Designing a nanobody against an antibiotic biosynthesis monooxygenase

The nanobody covered a patch of helix, strand and loop on an antibiotic biosynthesis monooxygenase from a Syntrophomonadaceae bacterium. All structures and binding outcomes here were computed, not measured. Residues are numbered sequentially along each chain, without an antibody numbering scheme.

Target: MITNIVTLKAKPGMEGEMAELLKSYIAQISDEEGTLTYTLLQAKKDPTEFIFYEVYKDKAAMELHGSTPLFKEVMMEKVVPFLAGKPQMTFCDIVASKE

Starting nanobody: QVQLVESGGGLVQAGGSLRLSCAASGNISSIYDMGWYRQTPGSQRELVATIYINENGYAGNTNYVDSVKGRFTISGDNAKNTVYLQMSSLKPEDTAVYYCNLDMLDWPRGKEYNYWGQGTQVTVSS

The predicted pose of the binder on its target:
């Protein structure tokens, strides 16, 4: 399994539009079976900071997720223009989970 | 491949100003930082400043090493894939070779690709 924490920083004032794009995207990938977890968080004290908690079945599933026309059309073409900085990524092992 | 061409270095008296330019060309992704590093003989390259640039030409978050804050300004020209370093209030300790850097991200794979220019000498005389 591949676990990734992705931090996105929105341009000030664009956080609402970015949030709507991200929510719509998440709704559209529900059929992506190799994407086991795809959770979006927003920092309470900094509304420009968005965090994805992502879990993929394997490396091939993660690469498929990033290769879809939907990823390109939404994330690369619509979300990237709202970013104030490069996405930051931390690949992790899951050490423990309640579920 | 990405190529970086620096210009604008030279000799300047303490308290003076210089403007460095770095033009990027080649196959550049939509998500990258550009920046400036500097190096003196026998030392590691030191970050000076970075700026975020995306495909739509947005020049976003900047970052500076503390020793240049308030004196140096990084900016971008989105239409030309070019960044500038405006250096003011120059000190002899700013003397170094300044290197342009471009750091591209392959999202979502997290792979980064770094490209470097050949460097331009900045010499600040007292």

The nanobody's CDR1 and CDR2 lay along target residues V80 to P87, while CDR3 reached across to the neighboring helices and strands. Each round mutated the best design so far.

In round 1, I31K+D103Y was predicted to bind far worse than the starting design. Binder I31, in CDR1, had rested against target M76, V80, K86 and P87, and D103, in CDR3, had formed a salt bridge with K86. The variant had no reliable pose, but adding charge beside a largely nonpolar patch and removing a lysine's partner were both plausible costs.

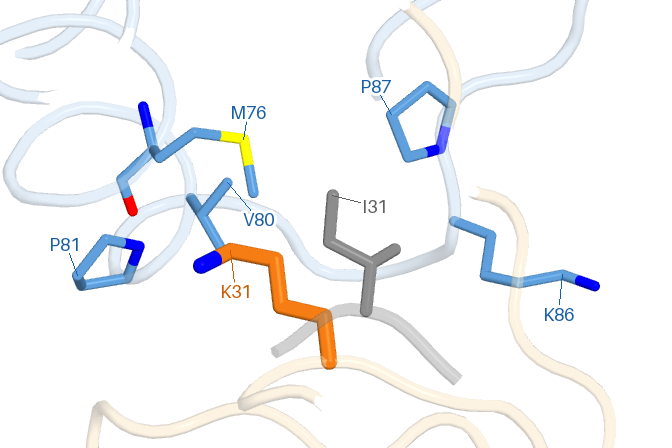
I31K overlaid on the earlier pose near M76, V80, K86 and P87, with the old side chain gray, the new one orange and target residues blue. Here and below, any dashes link polar atoms that lie close in one sampled model; only those that persist from model to model count as bonds in the text.

Under D33Y+Y52L, in round 2, predicted affinity fell. Binder D33, in CDR1, had also paired with target K86, while Y52, in CDR2, had lain along the target's L83 to K86 loop. The variant could not be placed confidently, and the two effects could not be separated.

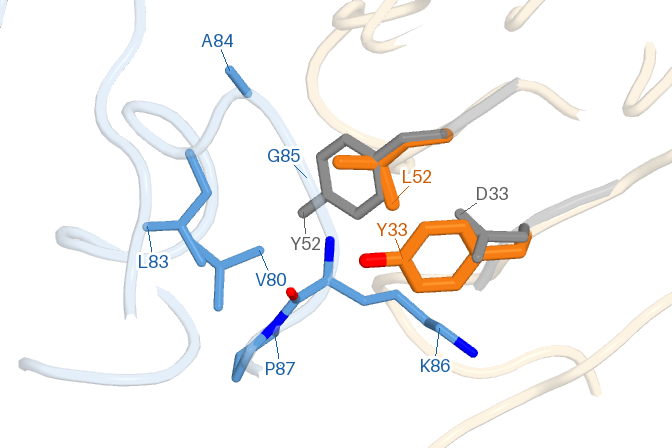
D33Y+Y52L overlaid on the earlier pose beside target residues L83 to P87.

With R109Y swapped in for round 3, the nanobody was expected to bind about as well as before. The CDR3 arginine had touched target E63. Tyrosine also reached M62 and G66 and hydrogen-bonded to the backbone of E63 and S67, yet these additions brought no evident gain, and R109 stayed.

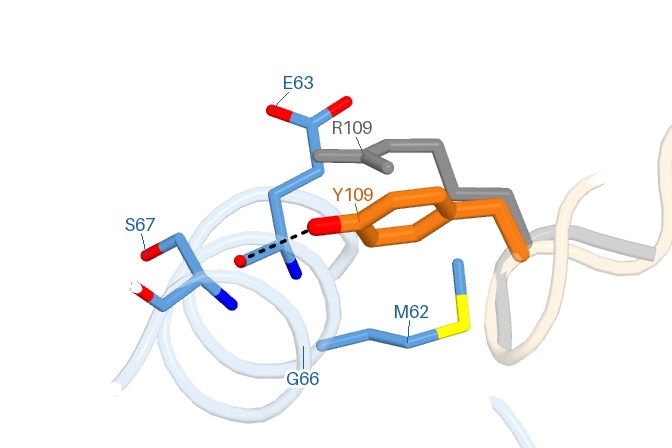
R109Y with target M62, E63, G66 and S67.

In round 4, the computed effect of Y52D+L105R on binding was a large reduction. Binder L105, in CDR3, had lain against target K86 and P87. No dependable pose emerged, though an arginine there might have been repelled by K86, and aspartate lacked the broad ring of Y52.

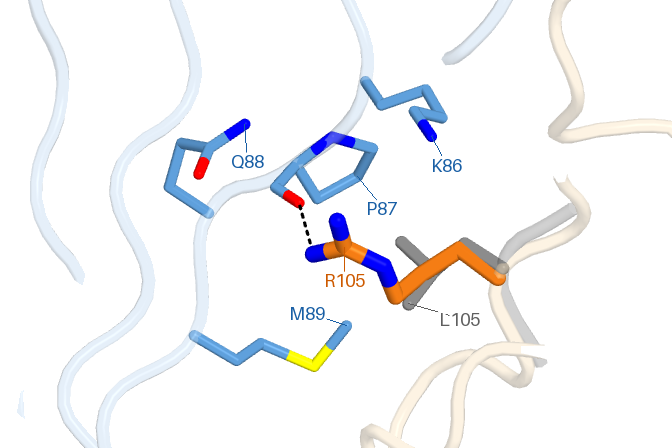
L105R with target K86, P87, Q88 and M89.

The Y52T complex of round 5 was modelled as less tight than the starting one. Its pose was uncertain, but this single mutation showed that position 52 mattered in itself. Threonine was probably too small to cover the target loop as tyrosine had.

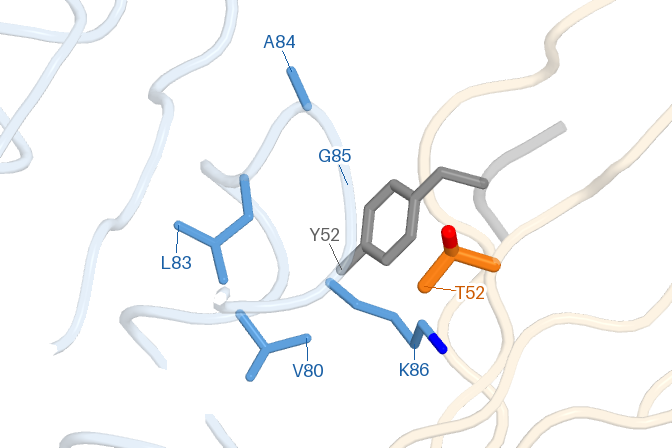
Y52T with target V80 and L83 to K86.

Round 6, Y52V+L105W, was a large predicted setback. Valine shortened the side chain facing the target loop, while tryptophan added bulk where leucine had met target K86 and P87. Without a trustworthy pose, neither could be singled out.

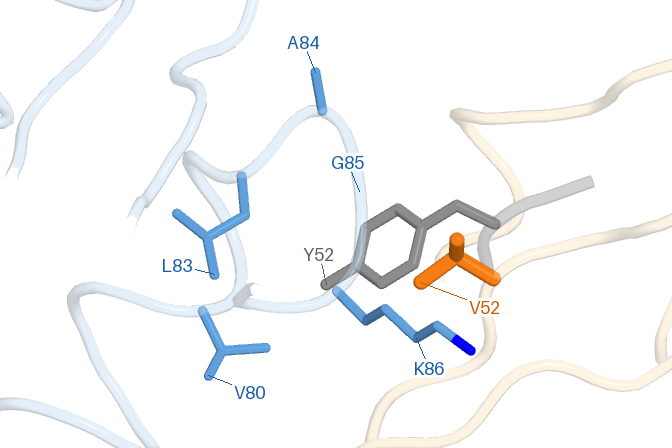
Y52V with target V80 and L83 to K86.

In round 7, Y52Q+W107V was predicted to bind much worse than the best design so far. Binder W107, in CDR3, had nestled among target L8, F71, M75, M76, V80, P87 and M89. The variant's placement was unresolved, but valine could hardly have filled that hydrophobic pocket, and the ring at 52 was gone too.

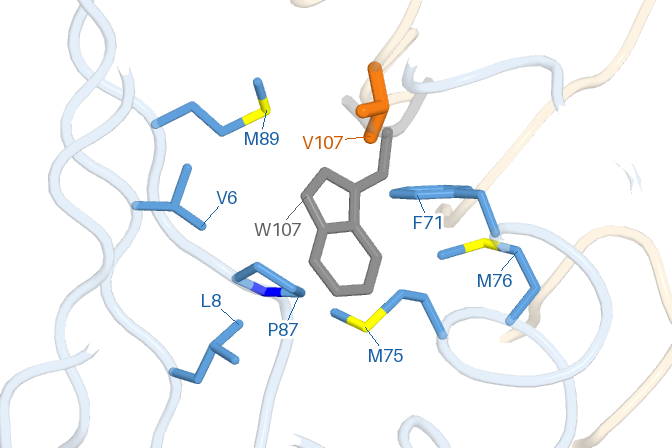
W107V with target L8, F71, M75, M76, P87 and M89.

Under Y52K+D103P, in round 8, computed affinity dropped sharply. The binder lost both the ring on the target loop and a salt bridge to target K86. No convincing pose was found, so charge repulsion from the lysine and backbone strain from the proline remained conjectures.

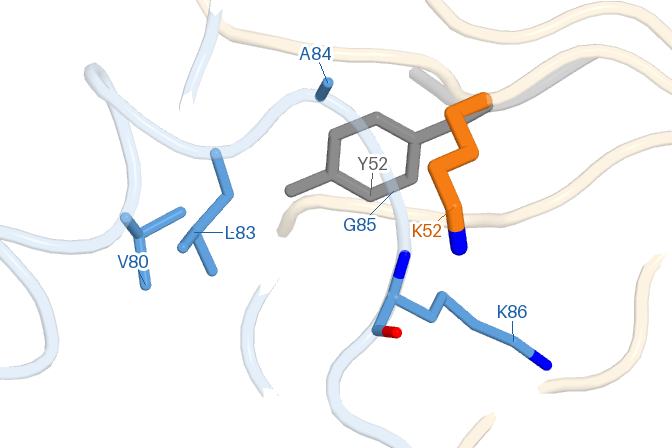
Y52K overlaid on the earlier pose beside target V80 and L83 to K86.

Introducing D33L+P108L in round 9 gave a far weaker predicted binder. Binder D33 could no longer pair with target K86, and CDR3 lost a rigid proline that had touched target G66 and F71. The pose was again uncertain, and the starting design remained the best so far.

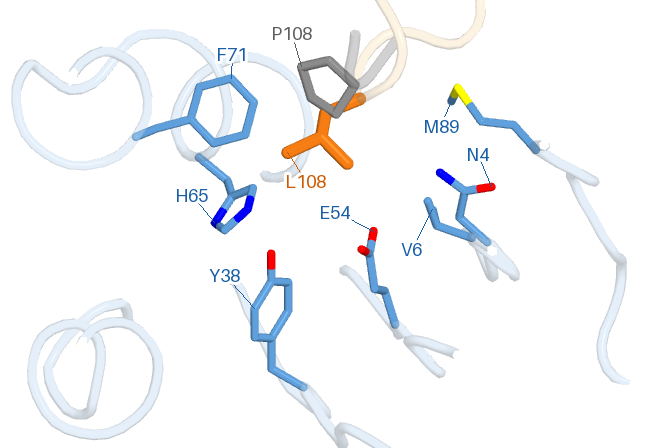
P108L with target N4, V6, H65, F71 and M89.

In round 10, the predicted effect of G110L on binding was an improvement. The CDR3 glycine had only grazed target M89 and F91, whereas leucine packed against both and against M62, probably burying nonpolar surface that had gone unused. Binder L105 also gained contact with target M89, and P108 with M76. The gain came despite loss of the salt bridge from binder D33 to target K86 and of contacts from binder I31 to P87 and N54 to V80. G110L was carried forward.

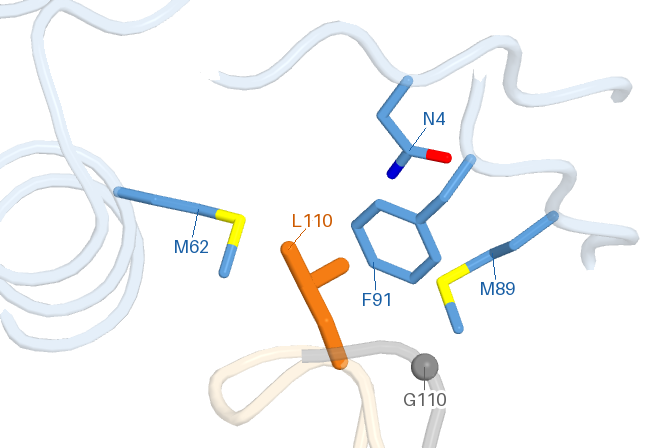
G110L with target N4, M62, M89 and F91.

The Y32F+L110M complex of round 11 was modelled as tighter than the best design so far. Position 32, in CDR1, only brushed target K86 with either ring. Methionine at 110 kept target M62 and M89 but gave up F91. These contacts did not explain the gain, and both mutations were kept.

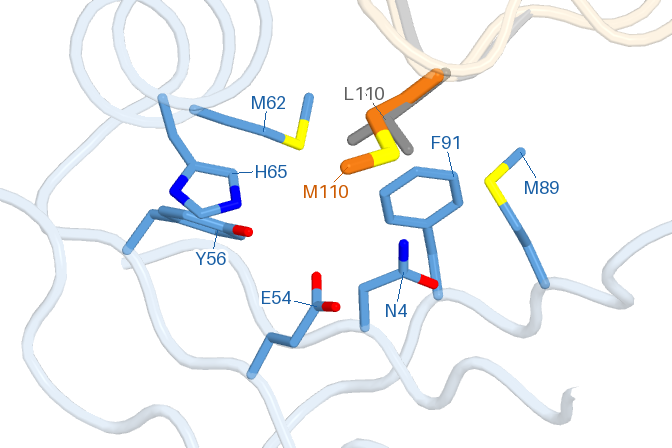
L110M with target M62, H65, M89 and F91.

Round 12, Y52F, was a neutral change in predicted binding. Phenylalanine covered target L83 to K86 as tyrosine had, although binder Y58 lost contact with target A84. Taken with Y52T, this suggested that the ring mattered and its hydroxyl did not. Y52 was retained.

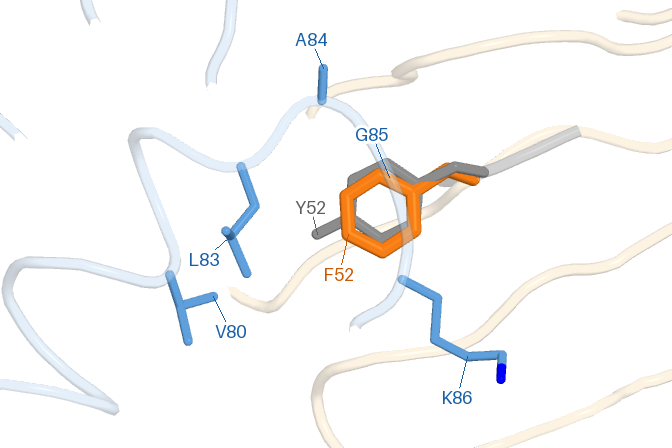
Y52F with target V80 and L83 to K86.

In round 13, P108G was predicted to bind about as well as the best design so far. Proline had packed against target F71 and M76, while glycine only skimmed F71 and nearby helix residues. The proline's packing thus seemed dispensable, but the mutation offered no gain and was not kept.

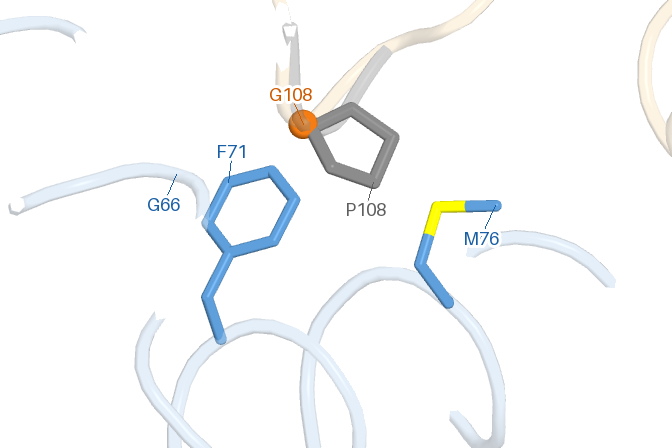
P108G with target G66, F71 and M76.

Under Y52F+W107L, in round 14, predicted affinity declined. Phenylalanine again held the target loop, but leucine at 107 reached only target F71 and M76, losing L8, M75, V80 and P87. Binder I31 and Y58 also lost contacts. Since Y52F alone had been neutral, the underfilled pocket was the likely cause.

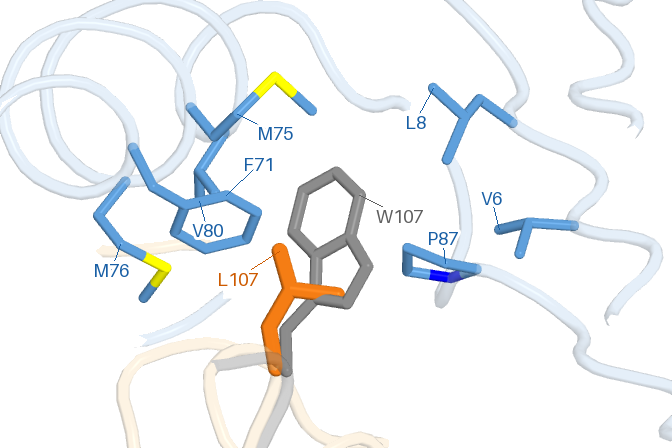
W107L with target L8, F71, M75, M76, V80 and P87.

With N54D+Y58Q swapped into CDR2 for round 15, the nanobody became a stronger predicted binder. N54 had by then had no stable contact, whereas aspartate formed a salt bridge with target K11. Glutamine at 58 gave up the tyrosine's packing on target K11 and A84, and binder E55 now touched target P81. The new charge pair was a plausible source of the gain, but neither mutation was tested alone. Both were carried forward.

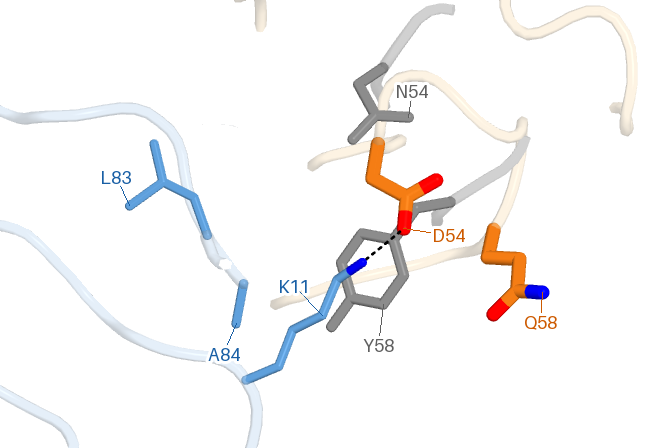
N54D+Y58Q with target K11, L83 and A84.

In round 16, the computed effect of D33W+P108V on binding was a large loss. Binder D33 had touched only target K86, while tryptophan spread over V80, L83 and G85 to P87. Valine at 108 met target G66 and S67 instead of F71 and M76. The pose shifted, bringing new polar contacts but pulling binder I31 off target V80 and K86, and Y52 off A84. The bulky tryptophan may have displaced its neighbors, though its effect was not isolated.

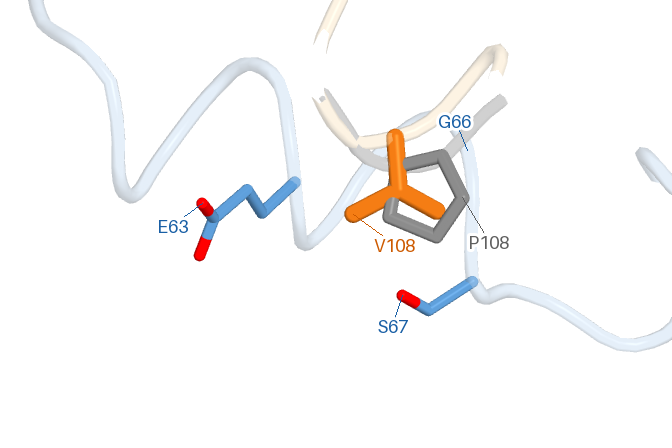
P108V with target E63, G66 and S67, with the old binder overlaid on the new pose.

The I31Y complex of round 17 was modelled as less tight than the best design so far. Tyrosine kept target M76, V80 and P87, added L83 and hydrogen-bonded to the M75 backbone, but lost K86. Binder W107 exchanged target V80 for V6, and E55 left P81. The larger ring probably disturbed the surrounding fit, so I31 stayed.

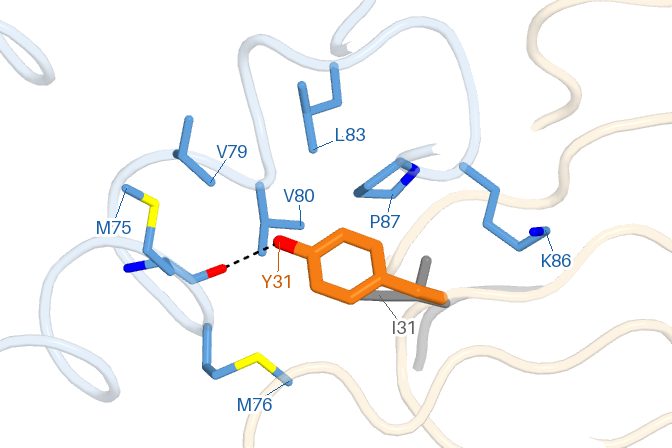
I31Y with target M75, M76, V80, L83, K86 and P87.

The best design overall came from round 15 and carried Y32F+N54D+Y58Q+G110M relative to the start. It was predicted to bind far better than the starting nanobody, with a confidently modelled interface.

Final nanobody: QVQLVESGGGLVQAGGSLRLSCAASGNISSIFDMGWYRQTPGSQRELVATIYIDENGQAGNTNYVDSVKGRFTISGDNAKNTVYLQMSSLKPEDTAVYYCNLDMLDWPRMKEYNYWGQGTQVTVSS

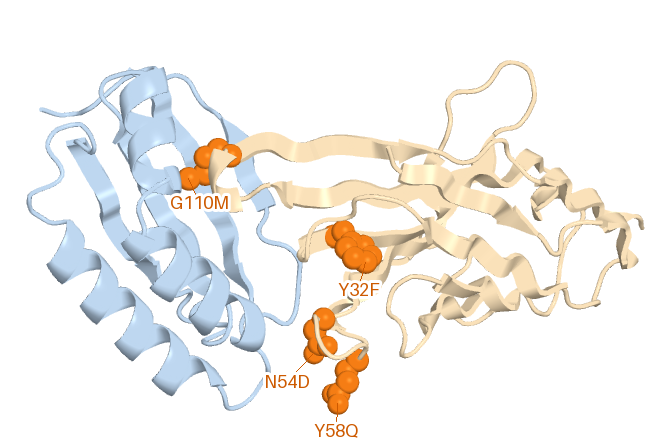
The whole final complex, with the target pale blue, the binder pale orange and side chains that differ from the start as orange spheres.

For this target, the predictions favored a large aromatic, W107, in the pocket around target F71, M75 and M76, flanked by the medium-sized aliphatic binder residues I31 and L105. They favored tyrosine or phenylalanine at binder position 52, against the target loop whose A84 also shared a backbone hydrogen bond with framework N61. At position 110, a hydrophobic side chain reaching target M62 and M89 was preferred to glycine. Acidic binder residues met the target's lysines, with D103 and E112 paired to K86 and, in a design that also carried Q58, D54 paired to K11.

The predictions argued against shrinking position 107, removing the ring at 52 or placing tyrosine at 31. Replacing D33 or D103, or putting a positive charge near target K86, also fared poorly, though only in paired mutations. Glycine at 108 and tyrosine at 109 were tolerated, and extra contacts alone did not ensure better predicted binding.